Side-chain chemistry of a minibinder against a DUF5069 protein

A site made partly of helices and partly of loops poses two chemical problems at once. Helices present mostly side chains, here a mixture of nonpolar and charged groups, while loops can also expose backbone groups that need hydrogen-bond partners once water is displaced. A 63-residue helical minibinder faced such a site on a DUF5069 domain-containing protein from Nitrospirota.

Target sequence: MSLNIPGSTGGQMKGDTLDTTMGRIQRPRPNDLTKEYPRSSRELLGGYVHLARMIDKARAREAGVNGPYIYPCPLDKTLLSFLEVSEQDFAYAAKSRTDALILEWLAIHARPRSKKQIEIWNKQMLERGPEDEAQGAYFKKTRDAIDPSRADIVTWIDLLDLEEGRPVPRRDAAPTG

Starting binder: PDLSKMNADQLFDWFLDQIAELKKMGPRAFLEKSKPYKALYAKYSKLLTPKQAVVVKNILVAL

Structure prediction before any mutation:
Amino acid sequence: MSLNIPGSTGGQMKGDTLDTTMGRIQRPRPNDLTKEYPRSSRELLGGYVHLARMIDKARAREAGVNGPYIYPCPLDKTLLSFLEVSEQDFAYAAKSRTDALILEWLAIHARPRSKKQIEIWNKQMLERGPEDEAQGAYFKKTRDAIDPSRADIVTWIDLLDLEEGRPVPRRDAAPTG
Amino acid sequence: PDLSKMNADQLFDWFLDQIAELKKMGPRAFLEKSKPYKALYAKYSKLLTPKQAVVVKNILVAL
């Protein structure tokens, strides 16, 4: 079953002659998202959730290997809005930079945020779920087609992990509201 | 099925069923086999409510 290929764990930097700015930088090859999943939205990069996944999708789109993955998707747009950078500028930055260099680029071009502000935003991002009946119908049909016993999955990020074969811990009664 | 005779909810549910089946096949198969459904979306999306159309568009139509 090819749907369960994890994103990027075996990614190899090929073709880098290195010796650009620092002489030793290994540039990541874009993941081919017709064959691999992007990184989970839960993965932290620079303290942000979703940033690692957005990078994988932006790189893949710029290289023409994004497959069925859309950049910018609604979750990408939420992060881009928080960073206050355009989708085009971010994709341009990401196509030629390692993750570390993207973080340096964001330190210059994104809205400055405290660690606390980022943590609050991360929580809000991780809790996002369907917001109307049409989104809810898609959400429910998608989840139940994979595992109808997982009605406890109610957020977009958990649904993505379920779809991509990552374990999603069962969540009992979180406080409502 | 005759899509032109469906109401919005029927058409939406039909698209969601097709999308769910395509997703079971993996990313490569989804990309290849979704093309007819992109064309059907282009033809019939006006029969969906605006919110339903956005959901189907976000899944089937790459930016």
């Amino acid at each position: 079953m090819s749907l369960n290929i994890p994103g990027s764990t075996g990614g190899q930097m090929k073709g880098d002659t290195l010796d650009t700015t620092m002489g030793r930088i290994q540039r990541p090859r874009p993941n081919d998202l017709t064959k691999e999943y992007p990184r989970s939205s839960r993965e932290l990069l620079g303290g942000y959730v979703h940033l690692a996944r957005m990078i994988d999708k932006a790189r893949a789109r710029e290289a023409g290997v994004n497959g069925p993955y859309i950049y910018p998707c609604p979750l990408d747009k939420t992060l881009l809005s928080f960073l206050e950078v355009s989708e085009q500028d971010f994709a341009y930055a990401a196509k030629s930079r390692t993750d570390a260099l993207i973080l340096e680029w964001l330190a210059i071009h994104a809205r400055p945020r405290s660690k606390k502000q980022i943590e609050i935003w991360n929580k809000q991002m991780l809790e996002r779920g369907p917001e109307d009946e049409a989104q809810g119908a898609y959400f429910k049909k998608t989840r139940d087609a994979i595992d109808p016993s997982r009605a406890d999955i109610v957020t977009w990020i958990d649904l993505l992990d379920l779809e991509e074969g990552r374990p999603v811990p069962r969540r009992d009664a979180a406080p409502t509201g | 099925p005759d899509l032109s005779k469906m109401n919005a909810d029927q058409l939406f549910d039909w698209f969601l069923d097709q999308i769910a089946e395509l997703k079971k096949m993996g990313p490569r198969a989804f990309l290849e086999k979704s093309k007819p459904y992109k064309a059907l979306y282009a033809k019939y999306s006006k029969l969906l409510t605006p919110k339903q159309a956005v959901v189907v568009k976000n899944i089937l139509v790459a930016l």

All structures and binding outcomes here were computed from models of the complex, not measured.

In the starting model, binder helix 1 laid F12 against target A134 and L16 against target A137, Y138 and K141. Binder D13 and D17 formed salt bridges with target K141. Helix 2 met the target loops around T34 and P68, and helix 3 brought V55 and I59 onto target Y138. This design was the first running best. Every substitution below is in the binder.

1. I19L with V61I was expected to give a much weaker binder than the start. I19 in helix 1 had only grazed target Y138, as had V61 in the C-terminal loop with target I70. The variant could not be placed confidently on the target and was dropped. Such light contacts do not explain so large an effect.

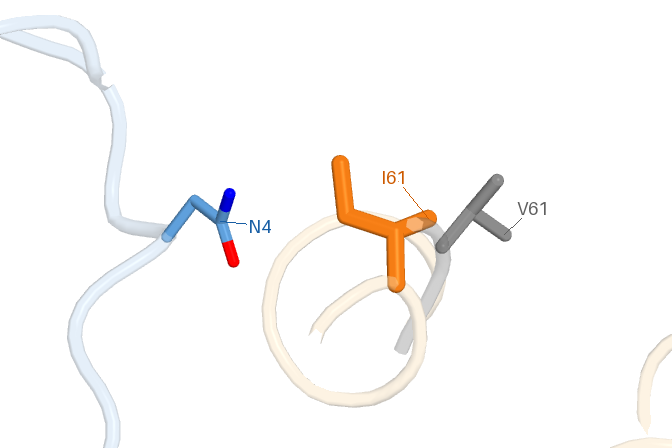
V61I is shown with target N4, with the old side chain in gray, the new one in orange and the target residue in blue. The close-ups each come from a single predicted structure, whose polar contacts are dashed; a bond that most other predictions lack is treated as absent in the text.

2. With D17E and L31Q, predicted affinity increased. In helix 1, the longer glutamate kept the packing and salt bridge with target K141, and in helix 2, glutamine lay against target G67 as leucine had. The pose shifted, bringing binder N58 onto target P74 and breaking the salt bridge from binder D13. Neither substitution can be credited alone, and both entered the running best.

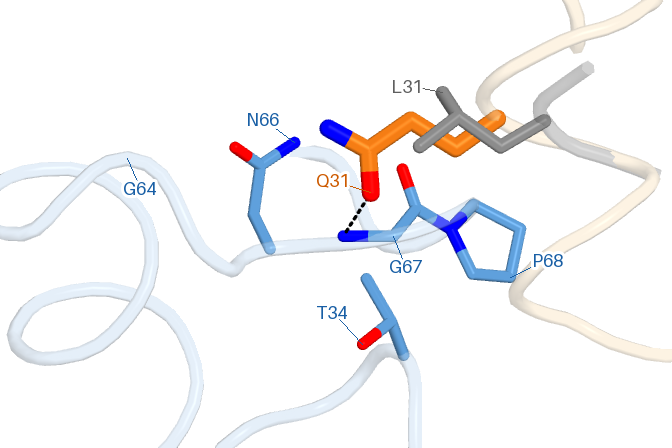
L31Q is shown with target T34, N66, G67 and P68.

3. P27D was predicted to be strongly deleterious. The proline in helix 2 had rested against target T34 and P68, whereas the aspartate variant had no reliable pose. Putting a carboxylate in place of a rigid, nonpolar ring may have cost both fit and desolvation energy. Proline stayed.

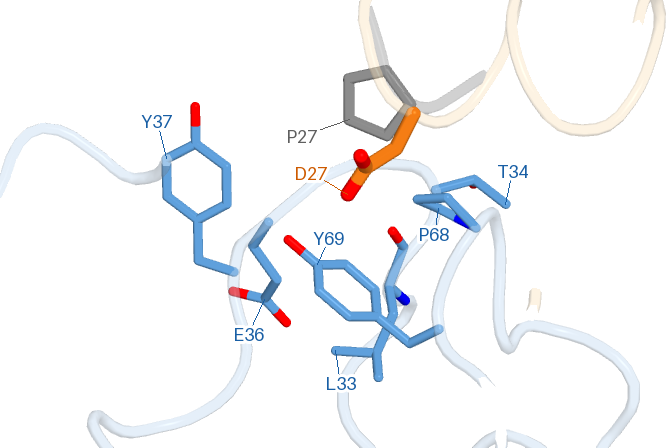
P27D is laid onto the earlier design's pose, near target T34, Y37, P68 and Y69.

4. For A62K, the predicted effect was large and positive. Alanine in the C-terminal loop had touched target I70. Lysine lay along target P68 and Y69, and its backbone hydrogen-bonded to the backbones of target P68 and I70, which plausibly anchored the binder's tail. As the pose shifted, binder A20 met target K141 and binder E17 stopped packing there. Binder K23 traded its polar bonds to target Y138 and E163 for packing against Y138 and T142. A62K was carried forward.

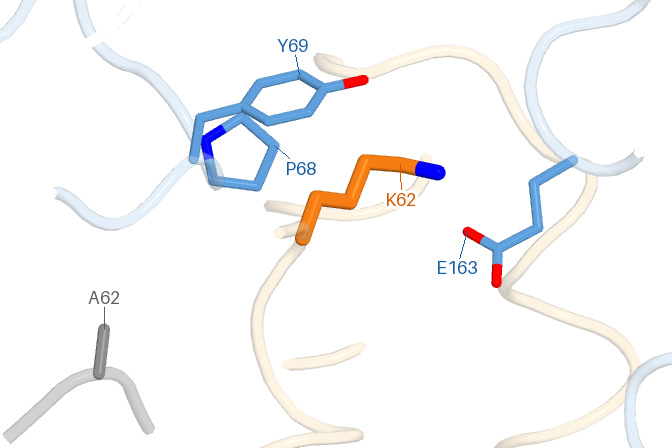
A62K is shown with target P68, Y69 and E163, with the old binder laid onto the new pose.

5. F30W decreased predicted affinity. Either ring in helix 2 sat against target P68. Binder P27 and L63 gained contacts with target K35 and L160, respectively, but binder Q31 lost a hydrogen bond to the backbone of target G67. The larger indole may have disturbed the fit against this loop, and phenylalanine was retained.

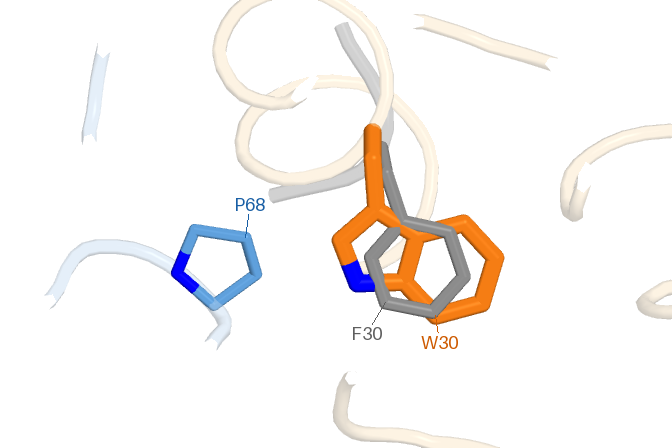
F30W is shown beside target P68.

6. The K62F variant was expected to be a far weaker binder. This loop residue kept its backbone bonds to target P68 and I70 and its contact with P68 and Y69. Elsewhere, binder K23 regained a hydrogen bond to target Y138 and binder K51 met target D132, but the new packing by A20 and K23 from trial 4 disappeared. A flexible cation may suit the neighborhood of target E163 better than an aromatic ring does. Lysine stayed.

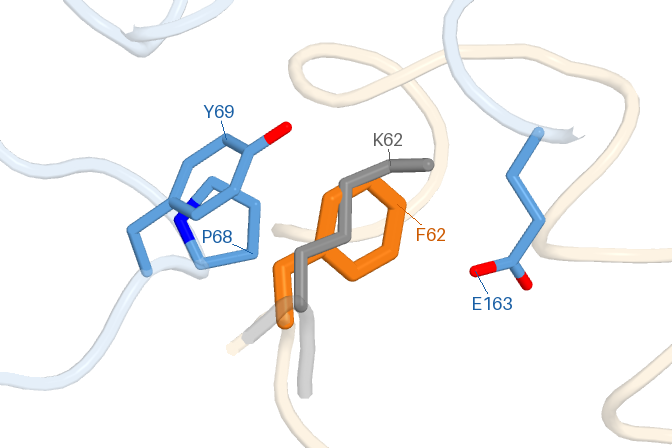
K62F is shown with target P68, Y69 and E163.

7. Combining F12L with K62I sharply decreased predicted affinity. F12 in helix 1 had covered target A134, and K62 had held the target loop from P68 to I70. No trustworthy pose emerged, and the pair was dropped. An uncharged, branched residue at 62 could be responsible, in line with trial 6, but F12L may have contributed.

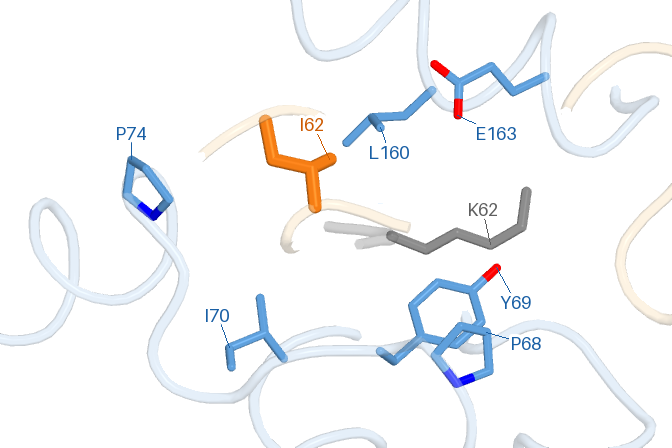
K62I is laid onto the earlier design's pose, near target P68, Y69, I70 and E163.

8. K62R was predicted to be neutral. Arginine preserved the backbone bonds and the packing along the target loop, while binder K24 reached target A145 and binder K23 left target E163. Its tolerance supports the inference that position 62 favors a long, positively charged side chain. The running best was unchanged.

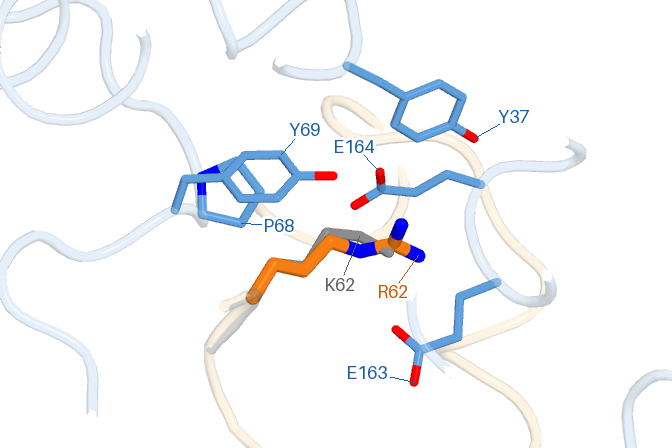
K62R is shown with target Y37, P68, Y69, E163 and E164.

9. I59G together with L63S was predicted to be beneficial. Glycine in helix 3 gave up most of isoleucine's contact with target Y138. The terminal serine, like leucine, touched target C73 and hydrogen-bonded through its backbone to target R53 and K57. Binder E17, I19 and K24 gained packing against target K141, Y138 and A145, respectively, although binder K23 left target E163 and binder Q31 lost its bond to target G67. Removing bulk may have let helix 1 settle more closely. Both substitutions joined the running best, their separate shares unknown.

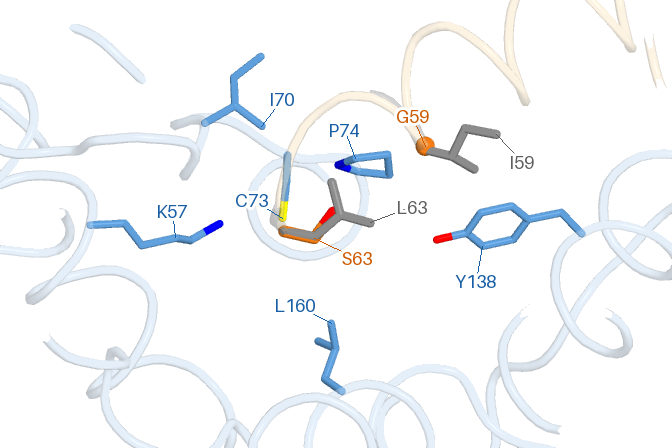
L63S and I59G are shown with target K57, C73, P74 and Y138.

10. F12M and K24H, both in helix 1, left predicted affinity about the same. Methionine took over the contact with target A134, and histidine met target I146 instead of A145. Binder K23 gained contacts with target Y138 and E163, and binder P27 with target K35, while binder I19 came off target Y138. These changes may have balanced out, and neither substitution was kept.

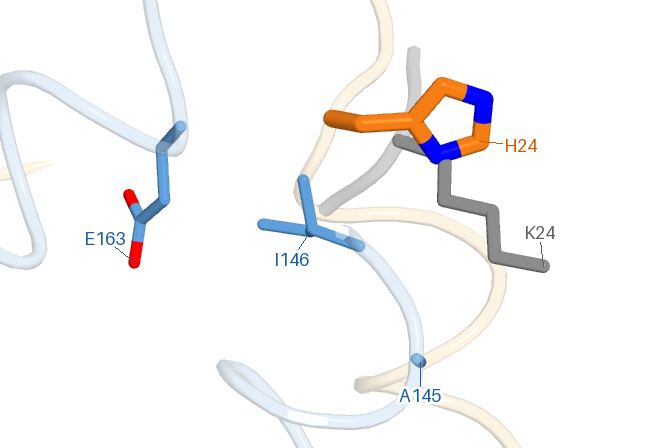
K24H is shown near target A145, I146 and E163.

11. The predicted effect of A20L with K24I was negative. In helix 1, leucine reached target T142 as well as K141, but isoleucine found no lasting replacement for lysine's contact with target A145. Binder E17, I19 and K23 lost packing against target K141, Y138 and T142, respectively. Extra bulk at 20 may have held the helix away, though the trial did not isolate it. The pair was dropped.

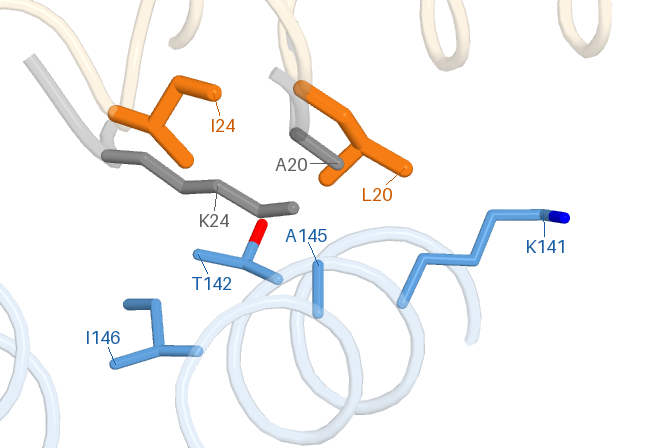
A20L and K24I are shown with target K141, T142, A145 and I146.

12. K23N plus S63H was expected to bind about as well as the running best. Asparagine in helix 1 kept target T142 but lost Y138. The terminal histidine retained the backbone bonds to target R53 and K57 and touched P74 as well as C73. Binder K62 also formed a salt bridge with target E163, yet the added contacts brought no net benefit, and the pair was not kept.

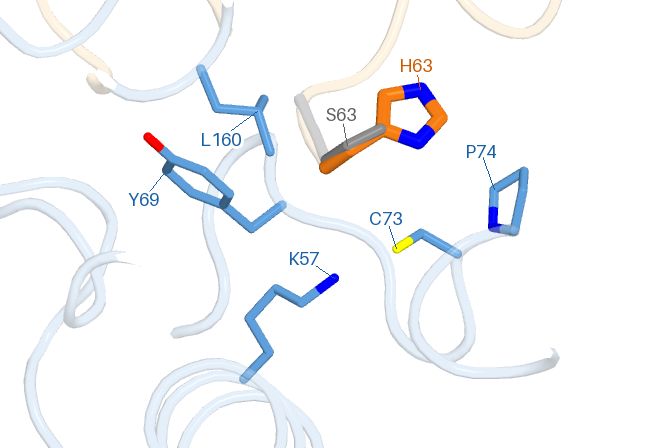
S63H is shown with target K57, C73, P74 and L160.

13. K23V and V55L had little predicted effect. Valine in helix 1 touched target T142 and I146 in place of Y138 and T142, while leucine in helix 3 covered the same target A134, Q135 and Y138 as before. Binder K51 and K62 gained salt bridges with target D132 and E163, respectively, and binder E17 lost its packing against target K141. Exposed ion pairs often barely repay their desolvation, which may apply here. The running best stood.

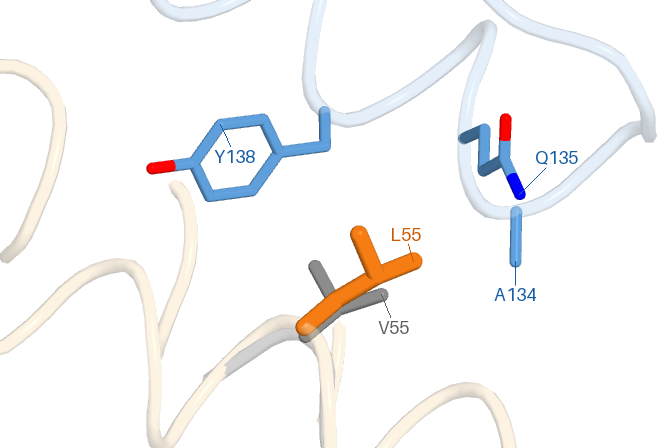
V55L is shown with target A134, Q135 and Y138.

14. L16Y with S63Q was expected to make a weaker binder. Tyrosine in helix 1 kept target A137 and K141 but lost leucine's contact with Y138. The terminal glutamine added target L160, but its backbone held only target K57 and no longer R53. Either loss could account for the result, and both substitutions were discarded.

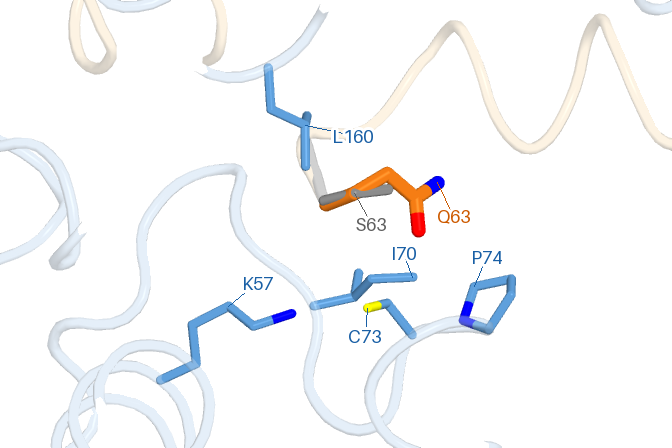
S63Q is shown with target K57, C73 and L160.

15. P27L and R28A in helix 2 were predicted to be neutral together. Leucine kept target T34, Y37 and Y69, lost P68 and added K35 and E36. Alanine only brushed target T34, where arginine had made a backbone-to-backbone hydrogen bond, and binder K23 gained a salt bridge with target E163. Set beside trial 3, this suggests that nonpolar character at 27 mattered more than the proline ring itself. Neither was carried forward.

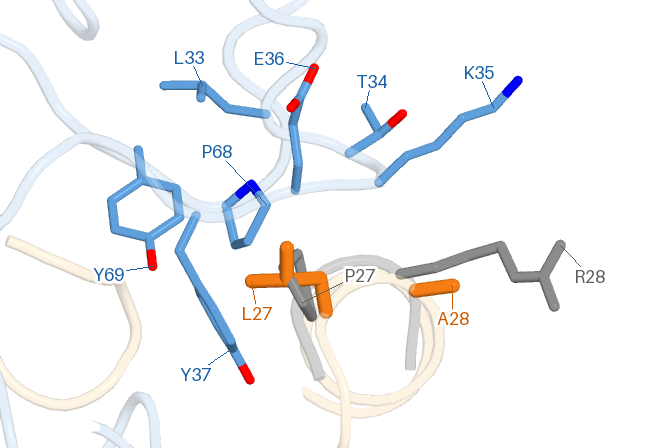
P27L and R28A are shown with target T34, K35, E36, Y37, P68 and Y69.

16. With I19T and K23V in helix 1, predicted affinity was essentially unchanged. Threonine scarcely reached target Y138, and valine left that ring to lie against target T142, I146 and E163. Binder L16 and E17 stopped packing against target K141. New contacts, including binder F12 with target A137 and a salt bridge from binder K62 to target E163, may have compensated. The pair was not adopted.

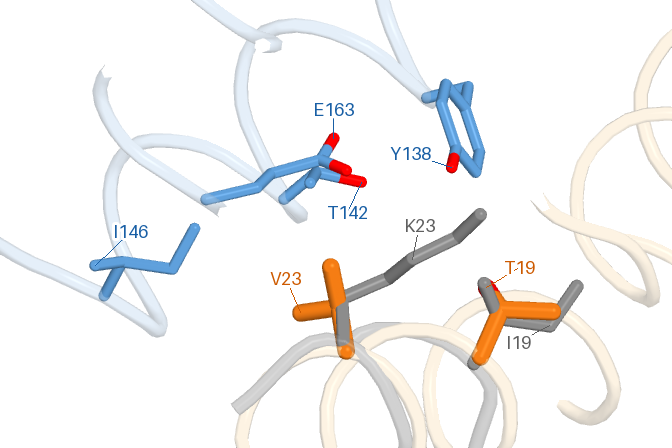
K23V and I19T are shown with target Y138, T142, I146 and E163.

17. K62R, now on the background containing G59 and S63, was again predicted to be neutral. Arginine reproduced lysine's backbone bonds to target P68 and I70 and its packing against P68 and Y69. The two cations appeared interchangeable in this loop, and lysine remained.

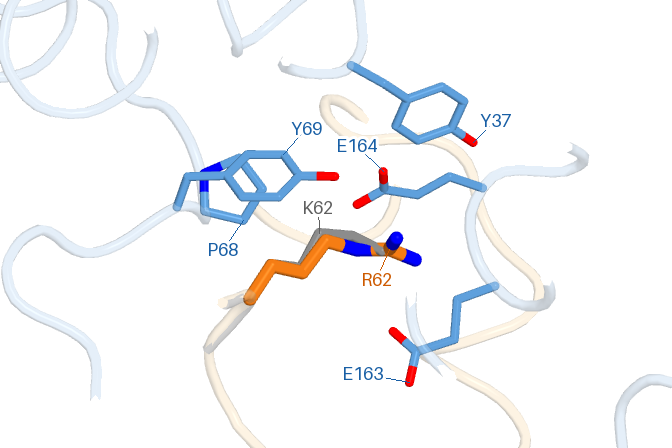
K62R is shown near target Y37, P68, Y69, E163 and E164.

18. F12E with L16F made no appreciable difference to predicted affinity. In helix 1, glutamate only skimmed target A134 and A137, giving up the firmer contact with A134. Phenylalanine at 16 kept target A137 and Y138 but lost K141. An aromatic residue at 12 therefore seemed dispensable, at least alongside F16. The running best was retained.

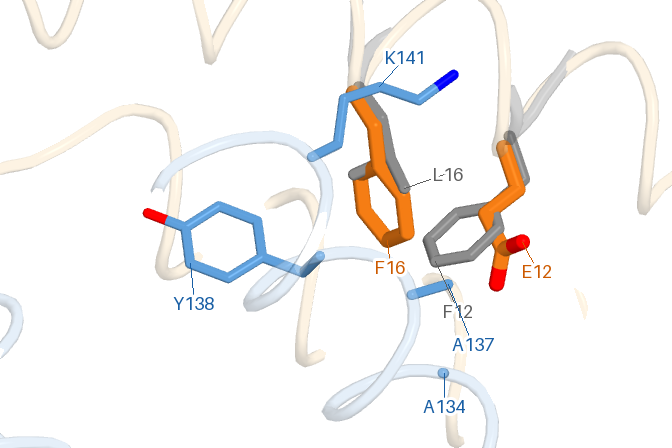
L16F and F12E are shown with target A134, A137, Y138 and K141.

The best design overall was that of trial 9, carrying D17E, L31Q, I59G, A62K and L63S. Its interface was modelled with confidence, and it was expected to be a much stronger binder than the start.

Final binder: PDLSKMNADQLFDWFLEQIAELKKMGPRAFQEKSKPYKALYAKYSKLLTPKQAVVVKNGLVKS

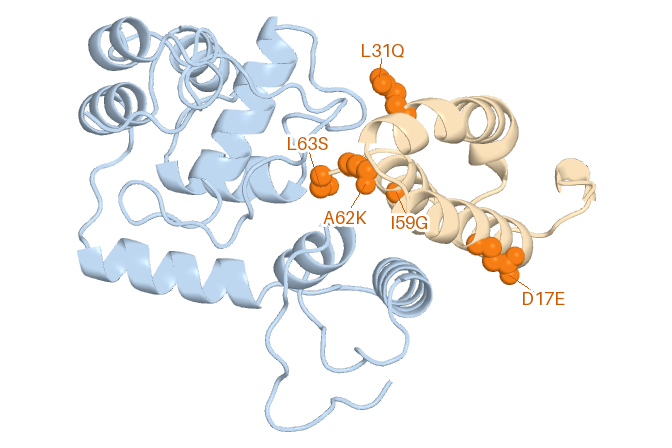
The whole final complex is shown with the target in pale blue, the binder in pale orange and the side chains that differ from the start as orange spheres.

The predictions favored, most clearly, lysine or arginine at binder position 62, with its backbone paired to target P68 and I70 and its charge near target E163. Alanine and phenylalanine fared much worse there. Position 63 accepted serine or histidine, with its backbone bonded to target R53 and K57. Against the target loops around T34 and P68, the favored residues were a nonpolar proline or leucine at 27 and phenylalanine at 30. Glutamine at 31 was favored jointly with glutamate at 17.

Along the target helix bearing Y138, the predictions favored nonpolar contact from leucine or phenylalanine at binder position 16 and valine or leucine at 55, with small residues at 20 and 59, although this evidence came from paired substitutions. Positions 12 and 23 were more permissive. The single substitutions to avoid were P27D, F30W and K62F, and the disfavored pairs were I19L with V61I, F12L with K62I, A20L with K24I, and L16Y with S63Q.